Researcher: The target is a GLPGLI family protein from Bacteroidota, possibly a single domain of it: MKNVCVALLILASTIIGNSQSLQRDNLLGIHVMDIQLNPGITLEDFSAFFVSKVIPEYEKYWIGLKGHLVKSVRGEYKDKLAVMWVFATEPTRDYYFNPDGTMNEREVIALKKVEKIEDELKTKFGSYSVEYKDDWVVK

The starting binder is a nanobody, numbered sequentially rather than by an antibody scheme: QVQLVESGGGLVQAGDSLRLSCAASGRTDSIYYMGWFRQAPGKERERVASIILVVNSTDYADSVKGRFTISRDNAKRTLYLQMNTLKPEDTAVYYCAAQDRRIKLYWGQGTQVTVSS

Folding the sequences together gives this model.
Amino acid sequence: MKNVCVALLILASTIIGNSQSLQRDNLLGIHVMDIQLNPGITLEDFSAFFVSKVIPEYEKYWIGLKGHLVKSVRGEYKDKLAVMWVFATEPTRDYYFNPDGTMNEREVIALKKVEKIEDELKTKFGSYSVEYKDDWVVK
Amino acid sequence: QVQLVESGGGLVQAGDSLRLSCAASGRTDSIYYMGWFRQAPGKERERVASIILVVNSTDYADSVKGRFTISRDNAKRTLYLQMNTLKPEDTAVYYCAAQDRRIKLYWGQGTQVTVSS
């Protein structure tokens, strides 16, 4: 018997990774950061590591997630950094949570994958916290 | 085993502020999620605000956005809820919750917040 099992891999991450623009139904969150730099570390050093190492690690382990480090150039938050997290859809984000808002097993597995890079960020560059944000769905 | 102890509740007037605290003790190094939940008389417990500690990601119920702020003191393993512009509808027992790496959920005993008009 000749069964040719052709694994046709349509990688959703590849399709998403090639998009340069926001798509209808994307879920956006903007988290303004309060950063406490380690001695001798510049905000540029922190930012470079966050963009090159931290964000890609998150994108690897949350399906349909993209991250962007942004800087406010005018207004109340001028010169502050924020992370804009973009999930492909609201259900894509909700895949990681129980109906009561607590984490499910998928979220916990993903968090374990980024624990090391977050520890490295803190040890080498600095710690951060975020200010309140809204979630937005692209119409 | 994780123990959670809330404090800071009380009786206040509409428009006032309160700050709730939740002290975590025991095996806290594996906690990934902390949150504030509340239960008003005759209603189900609902999430108010939460934070995922590894990634410092916060989330809020619509009814409290812009008025309440969740935060954490990393050194003291203490969770806070700053509650501004309180309304009678915010009257409830407020519970601290934590969830560890194994998704085990821990609850505090609760603190009463009463907002009179």
């Amino acid at each position: 018997m000749k069964n040719v099992c052709v694994a046709l891999l349509i990688l959703a991450s590849t399709i998403i990774g090639n998009s340069q623009s926001l798509q209808r139904d994307n879920l956006l969150g903007i988290h303004v950061m309060d950063i406490q730099l380690n001695p001798g570390i510049t905000l540029e050093d922190f930012s470079a590591f966050f963009v090159s190492k931290v964000i890609p690690e998150y994108e690897k382990y949350w399906i349909g997630l993209k991250g962007h480090l942004v800087k406010s150039v005018r207004g109340e938050y001028k010169d502050k950094l924020a992370v804009m997290w973009v999930f492909a859809t609201e259900p894509t984000r909700d895949y990681y949570f129980n109906p009561d808002g607590t984490m499910n097993e998928r979220e916990v597995i993903a968090l374990k994958k980024v624990e090391k890079i977050e520890d490295e960020l803190k040890t080498k560059f600095g710690s951060y916290s975020v200010e309140y944000k809204d979630d937005w769905v692209v119409k | 085993q994780v123990q959670l102890v809330e404090s800071g509740g009380g009786l206040v007037q509409a428009g006032d502020s309160l700050r709730l605290s939740c002290a975590a003790s025991g095996r806290t190094d594996s906690i990934y999620y902390m949150g504030w939940f509340r239960q008003a008389p005759g209603k189900e417990r609902e999430r108010v605000a939460s934070i995922i500690l590894v990634v410092n990601s916060t989330d809020y119920a619509d009814s409290v956005k812009g008025r309440f702020t969740i935060s954490r003191d990393n050194a003291k393993r203490t969770l806070y809820l700053q509650m501004n512009t309180l309304k009678p509808e915010d009257t409830a027992v407020y519970y601290c919750a934590a969830q560890d790496r194994r998704i085990k959920l821990y609850w505090g005993q609760g603190t009463q917040v009463t907002v009179s008009s």

How does it sit?

Modeller: Its CDR1 and CDR3 lie against a target helix and the loop before it. Binder Y32 contacts target M103, V108, L111 and K112 and hydrogen-bonds to E115, while binder Y33 and Q99 cover target T102 and M103. In CDR2, I52 and V54 meet target L111, and binder N56 reaches the backbone of a target strand. Nothing here is measured in a lab: the structures are predicted, and each effect is judged by the prediction model's interface score.

Researcher: What do the binder substitutions V55I and R101D do? V55 rests on target Y58, and R101 touches target K112 and forms a salt bridge with E115.

Modeller: They are predicted to stabilize the complex, and this variant becomes the incumbent, the design that further substitutions build on. I55 touches target L111 as well as Y58. D101 gives up the salt bridge but makes a backbone hydrogen bond to target K112, and binder N56 now pairs its backbone with target V130. Extra nonpolar burial or an acid near the lysine could each help.

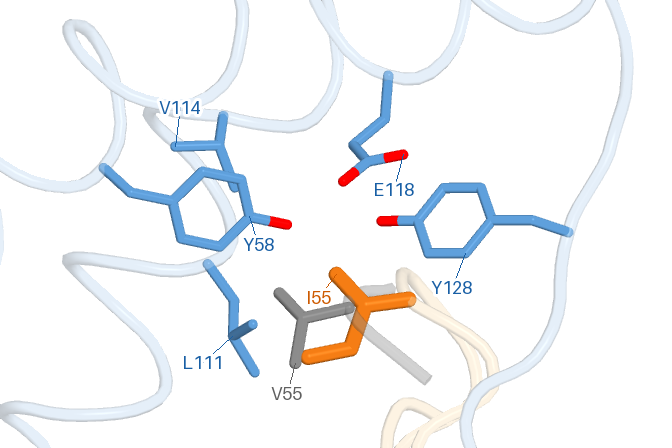
V55I near target Y58, L111 and Y128, with the old side chain gray, the new one orange and target residues blue. Here and below, any dashes link polar atoms that lie close in one sampled model; the text follows the consensus of the predictions, so the two can differ.

Researcher: Take I52L with D100E. I52 lies against target F97 and L111, while D100 only grazes target M103 and V108.

Modeller: That variant is predicted to bind far worse. It has no reliable placement on the target, so contacts cannot tell us which substitution is responsible.

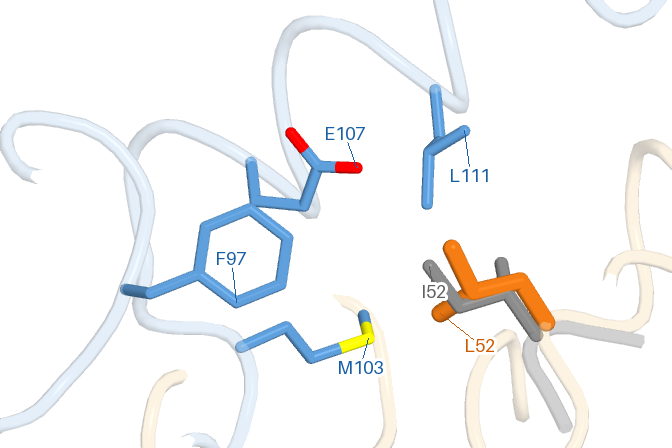
I52L beside target F97, M103, E107 and L111.

Researcher: And V54S with D101Y? In the incumbent, V54 touches target E115 and D101 holds target K112.

Modeller: By the score it is far inferior, with no dependable pose. Serine may offer too little nonpolar surface, or tyrosine may crowd the lysine.

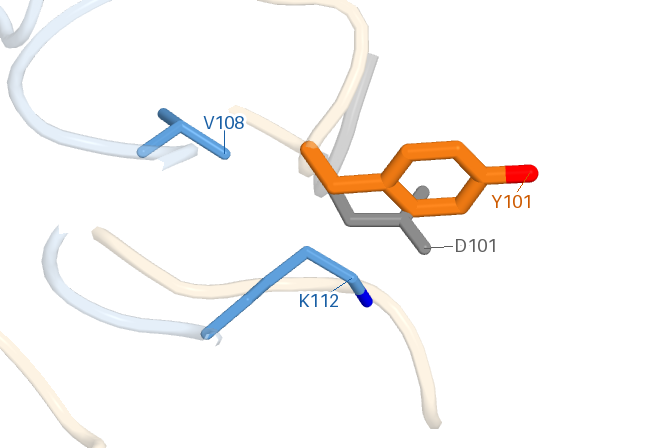
D101Y beside target V108 and K112.

Researcher: What about Y32F, S57L, D59L and Q99W together? Y32 hydrogen-bonds to target E115, and Q99 to the backbone of target M103. S57 brushes target H31 and V130, and D59 leans on target Y132.

Modeller: The set is predicted to destabilize the complex greatly, leaving its geometry uncertain. Phenylalanine lacks tyrosine's hydroxyl and tryptophan lacks glutamine's amide, so lost hydrogen bonds are a plausible cause, though no single substitution can be blamed.

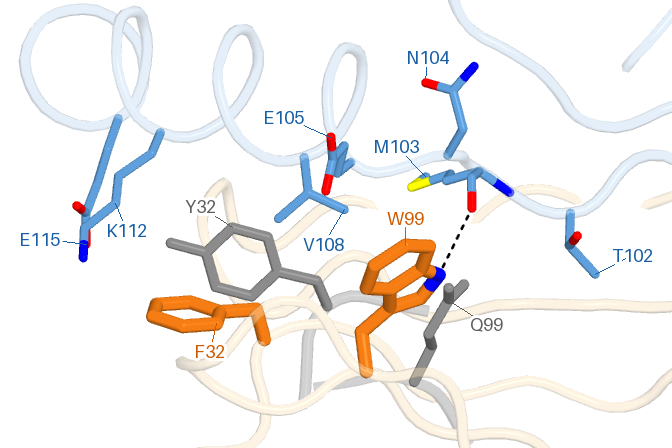
Q99W and Y32F with target T102, M103, V108, K112 and E115.

Researcher: How about Y32M and I103A? Y32 spans target M103, V108, L111 and K112 besides bonding to E115, and I103 sits on target E105 and V108.

Modeller: This pair is predicted to bind better and is carried forward. Of those target contacts, M32 keeps only L111 and K112, and A103 only E105. Elsewhere, binder F37 and Q99 gain target T102, and binder I52 gains target M103. Less bulk may let the nanobody settle closer to that loop.

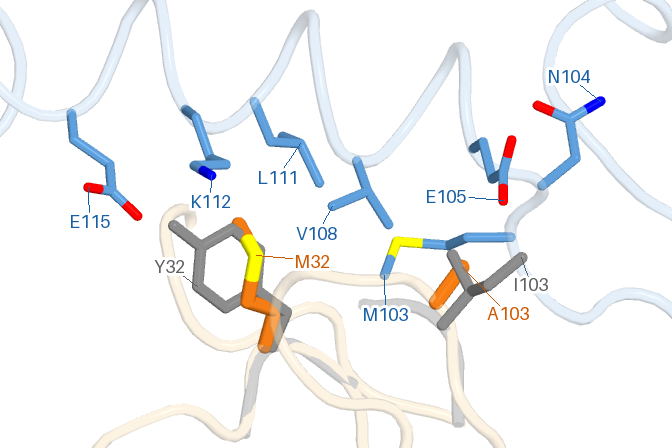
Y32M and I103A with target M103, E105, V108, L111, K112 and E115.

Researcher: Consider Y33V with D100E. Y33 covers target T102 and M103, and D100 just reaches target V108.

Modeller: Predicted binding is much worse, and no trustworthy pose emerges. Losing the ring could uncover the target loop, but D100E may equally be the cause.

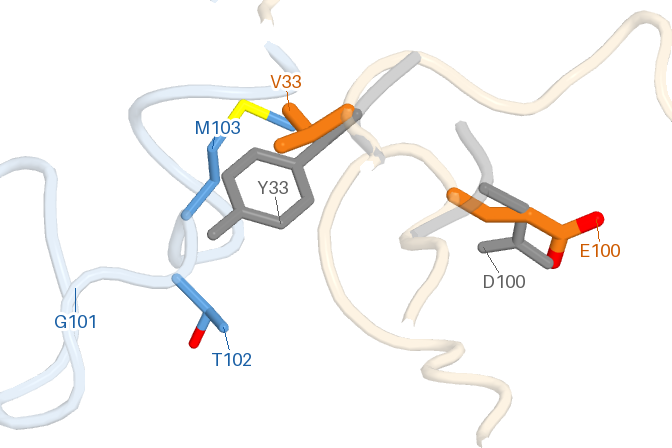
Y33V and D100E, laid onto the earlier design's pose, near target G101, T102 and M103.

Researcher: What does D100E do alone, given that faint contact with target V108?

Modeller: Even alone it is far inferior by the score, with no settled pose. The contacts do not explain this. Perhaps the shorter aspartate supports the shape of CDR3. This substitution could account for both earlier losses that include it, so those say little about I52L or Y33V.

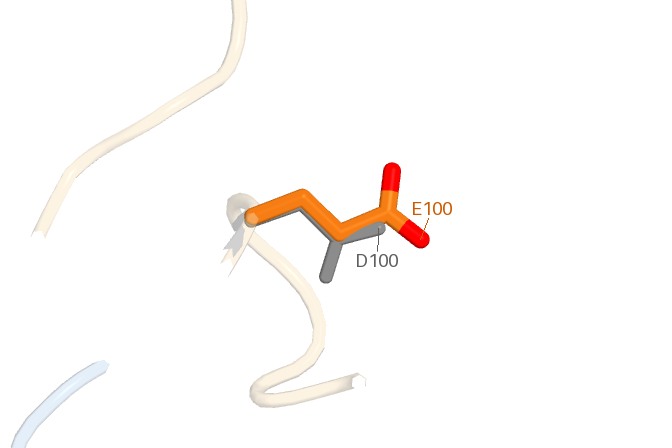
D100E, with no target residue close enough to be drawn.

Researcher: And V54I, where the valine touches target E115?

Modeller: The score is essentially unchanged, so the incumbent keeps V54. I54 adds target L111, but binder I55 leaves target Y58, and binder K65 loses a hydrogen bond to the backbone of target K133. The gain and losses may cancel.

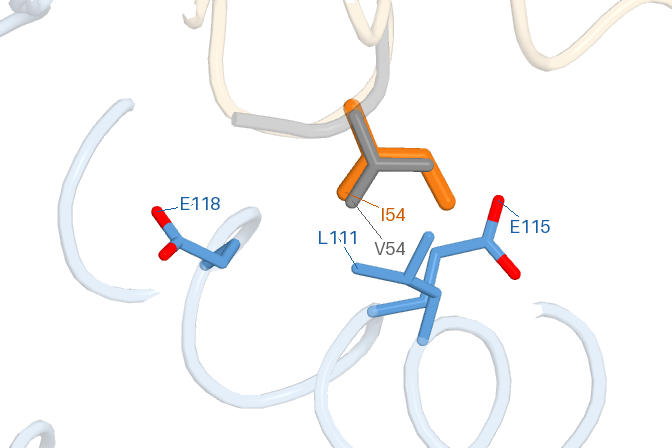
V54I beside target L111, E115 and E118.

Researcher: What of R102K and L105Y? R102 skims target E105 and V108, and L105 rests on target T102.

Modeller: A large destabilization is predicted, and the binder cannot be placed with confidence. Lysine preserves the charge, so a bulky ring against the target loop seems the likelier problem, although the two are not separated here.

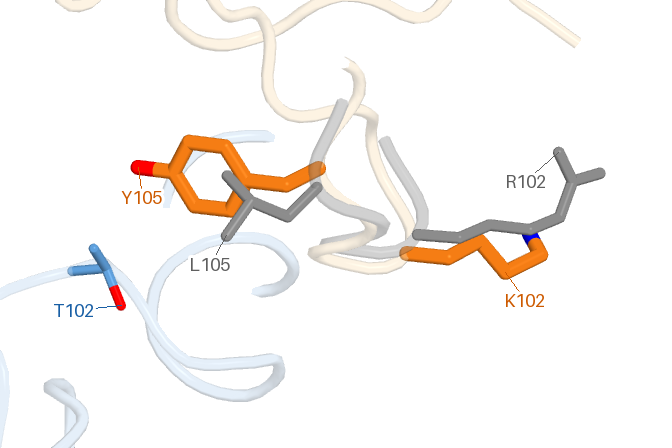
R102K and L105Y with target T102.

Researcher: Take I52H, T58Y, Q99W and D101L. I52 contacts target F97, M103 and L111, and T58 pairs its backbone with target V130 and Y132. Q99 lies on target T102 and M103, and D101 on target K112.

Modeller: This variant is predicted to bind far worse and lacks a credible pose. A polar histidine in a hydrophobic patch is one possible cause among several.

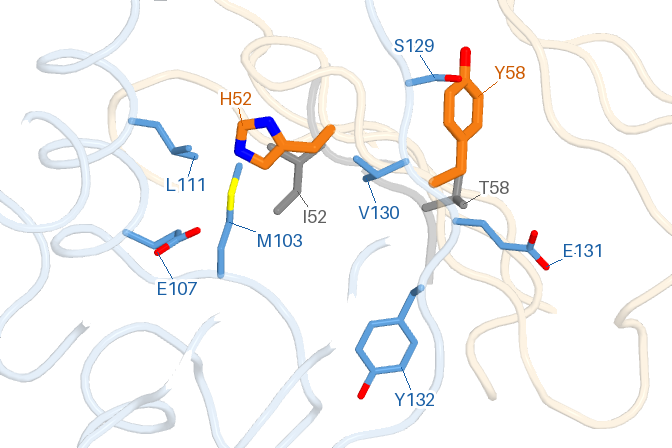
T58Y and I52H with target M103, L111, V130 and Y132.

Researcher: How does I52L fare with S57F? I52 occupies that same patch, and S57 lightly touches target H31 and V130.

Modeller: It is far inferior to the incumbent by the score, and its placement is unresolved. The patch may need isoleucine's branching, or there may be no room for phenylalanine beside the target strands.

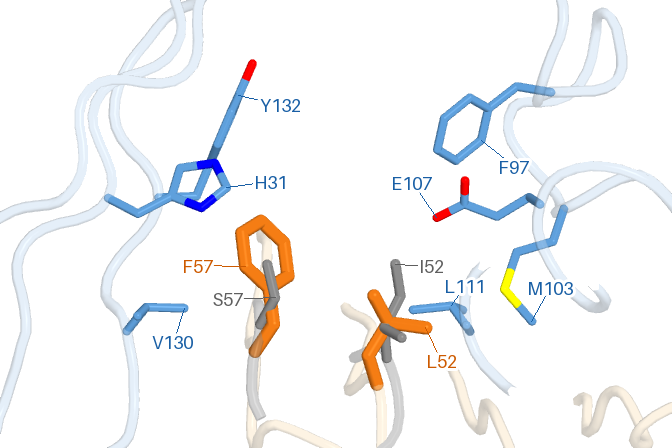
I52L and S57F with target H31, F97, M103, L111 and V130.

Researcher: And N56L with Q99W? N56 touches target S129 and hydrogen-bonds to the backbones of Y128 and V130. Q99 bonds to the backbone of target M103.

Modeller: Together they are predicted to destabilize the complex severely, with no clear pose to inspect. Both replace an amide suited to bonding with exposed backbone, which may leave target polar groups without partners.

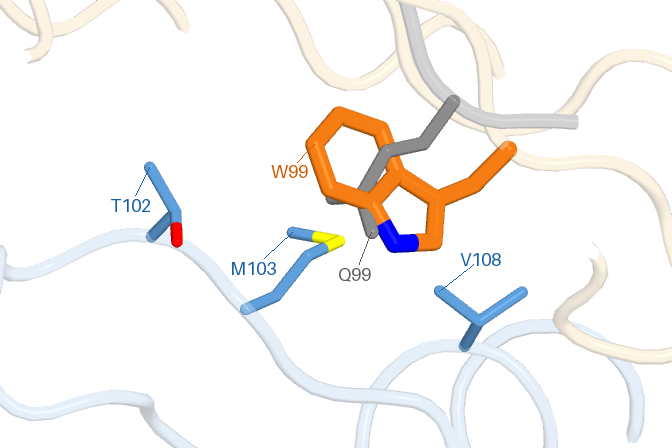
Q99W beside target T102, M103 and V108.

Researcher: What about V54K, D59M, Q99W and D100W? V54 meets target E115, D59 target Y132, and Q99 target T102 and M103, while D100 grazes target V108.

Modeller: Much worse binding is predicted, again without a reliable pose. Every variant containing Q99W fares badly, which makes it suspect, but it always has company, and this one also alters the sensitive D100.

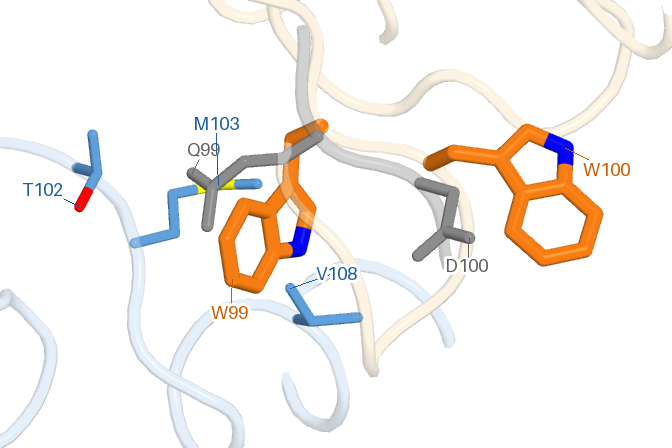
Q99W and D100W, laid onto the earlier design's pose, near target T102, M103 and V108.

Researcher: Consider D100Y and D101T, where the aspartates brush target V108 and contact target K112, respectively.

Modeller: The score rates this far inferior, and the arrangement is uncertain. That fits a structural role for D100, though D101T may contribute.

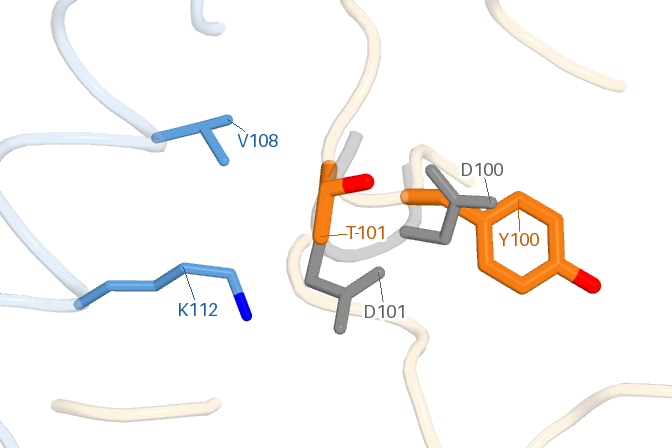
D101T and D100Y with target V108 and K112.

Researcher: What does M32Y do? The methionine lies on target L111 and K112.

Modeller: Restoring tyrosine is predicted to stabilize the complex, giving a new incumbent. Y32 adds target V108 and E115 and regains the hydrogen bond to E115. Binder V54 also reaches target L111, and binder A103 target N104. The ring probably covers the helix while its hydroxyl satisfies the glutamate. This design differs from the V55I and R101D variant only by I103A, so the earlier gain appears to belong to alanine rather than methionine.

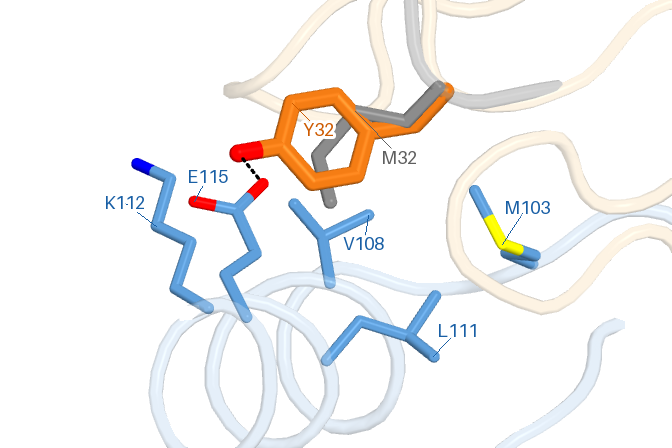
M32Y with target M103, V108, L111, K112 and E115.

Researcher: And I31L? I31 has no consistent contact with the target.

Modeller: Predicted binding stays about level, and the incumbent stands. Leucine makes no lasting contact either, which probably explains the indifference.

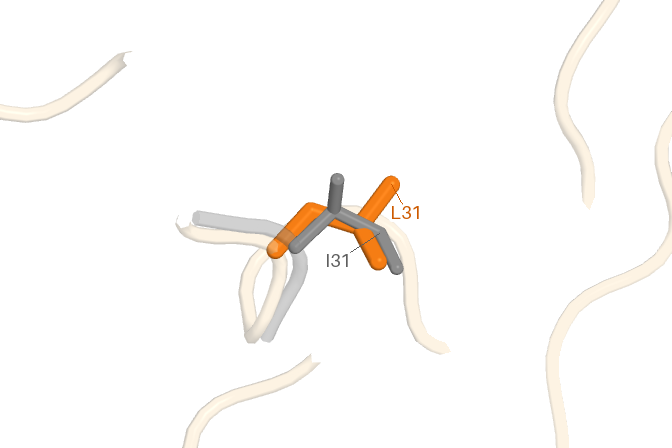
I31L, with no target residue near enough to be drawn.

Researcher: How about I31L, V54L, R102K and K104T together? V54 touches target L111 and E115, R102 skims target E105 and V108, and I31 and K104 have no steady partners.

Modeller: This variant is predicted to bind better, and all of its substitutions are kept. L54 extends to target E118 while retaining L111 and E115. K102 remains marginal, and L31 and T104 make no steady contact. Binder I55 trades target Y58 for Y128, binder I52 loses target M103, and binder Y60 loses target E131. Leucine's reach along the helix is a plausible reason, but it is not isolated. Since R102K is tolerated here, L105Y looks the likelier cause of that pair's earlier loss.

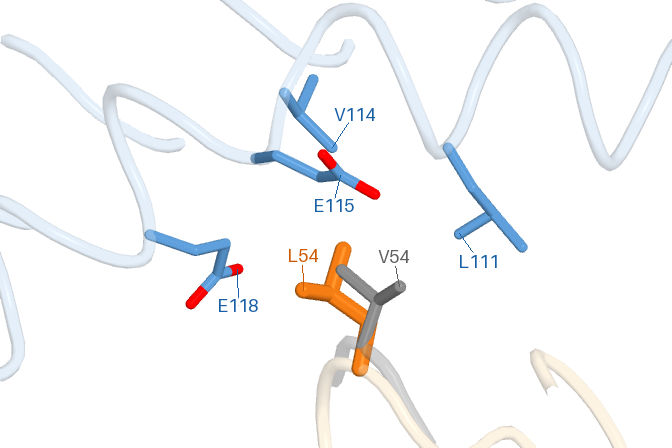
V54L beside target L111, V114, E115 and E118.

Researcher: Which design is best overall?

Modeller: That last variant, which has a confidently predicted interface and is far superior to the start by the score. It carries I31L, V54L, V55I, R101D, R102K, I103A and K104T: QVQLVESGGGLVQAGDSLRLSCAASGRTDSLYYMGWFRQAPGKERERVASIILLINSTDYADSVKGRFTISRDNAKRTLYLQMNTLKPEDTAVYYCAAQDDKATLYWGQGTQVTVSS

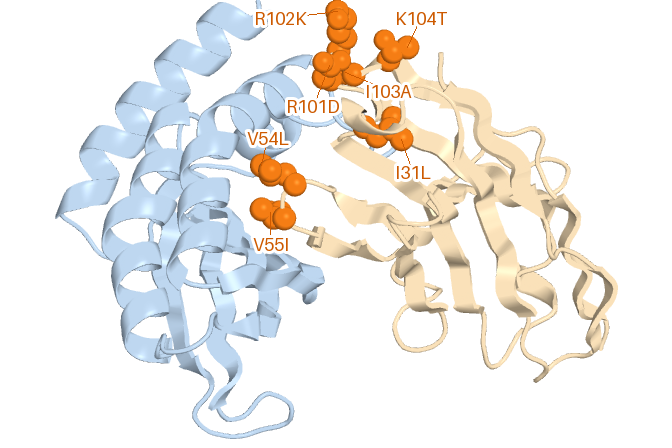
The whole final complex, with the target pale blue, the binder pale orange and side chains that differ from the start as orange spheres.

Researcher: So what does this target want from a binder?

Modeller: The predictions favor nonpolar cover for its helix, with hydrogen bonds at the edges. That means tyrosine at binder position 32, lying on target L111 and K112 and bonding to E115, and aliphatic I52, L54 and I55 across target F97, L111, E118 and Y128. Binder N56 and T58 pair through their backbones with the target strand at V130 and Y132.

At the target's T102 and M103 loop, the favored design keeps the binder's aromatic Y33, the amide of Q99 and the leucine at 105, with a small alanine at 103 nearby. Binder D101 sits against target K112, and binder K65 forms a salt bridge with target D134.

Above all, the predictions favor keeping binder D100, where even glutamate is costly despite minimal contact. They also caution against new aromatic bulk at binder positions 57, 58, 99, 101 and 105, polar replacements at 54, and replacing I52, although those warnings rest only on combined substitutions.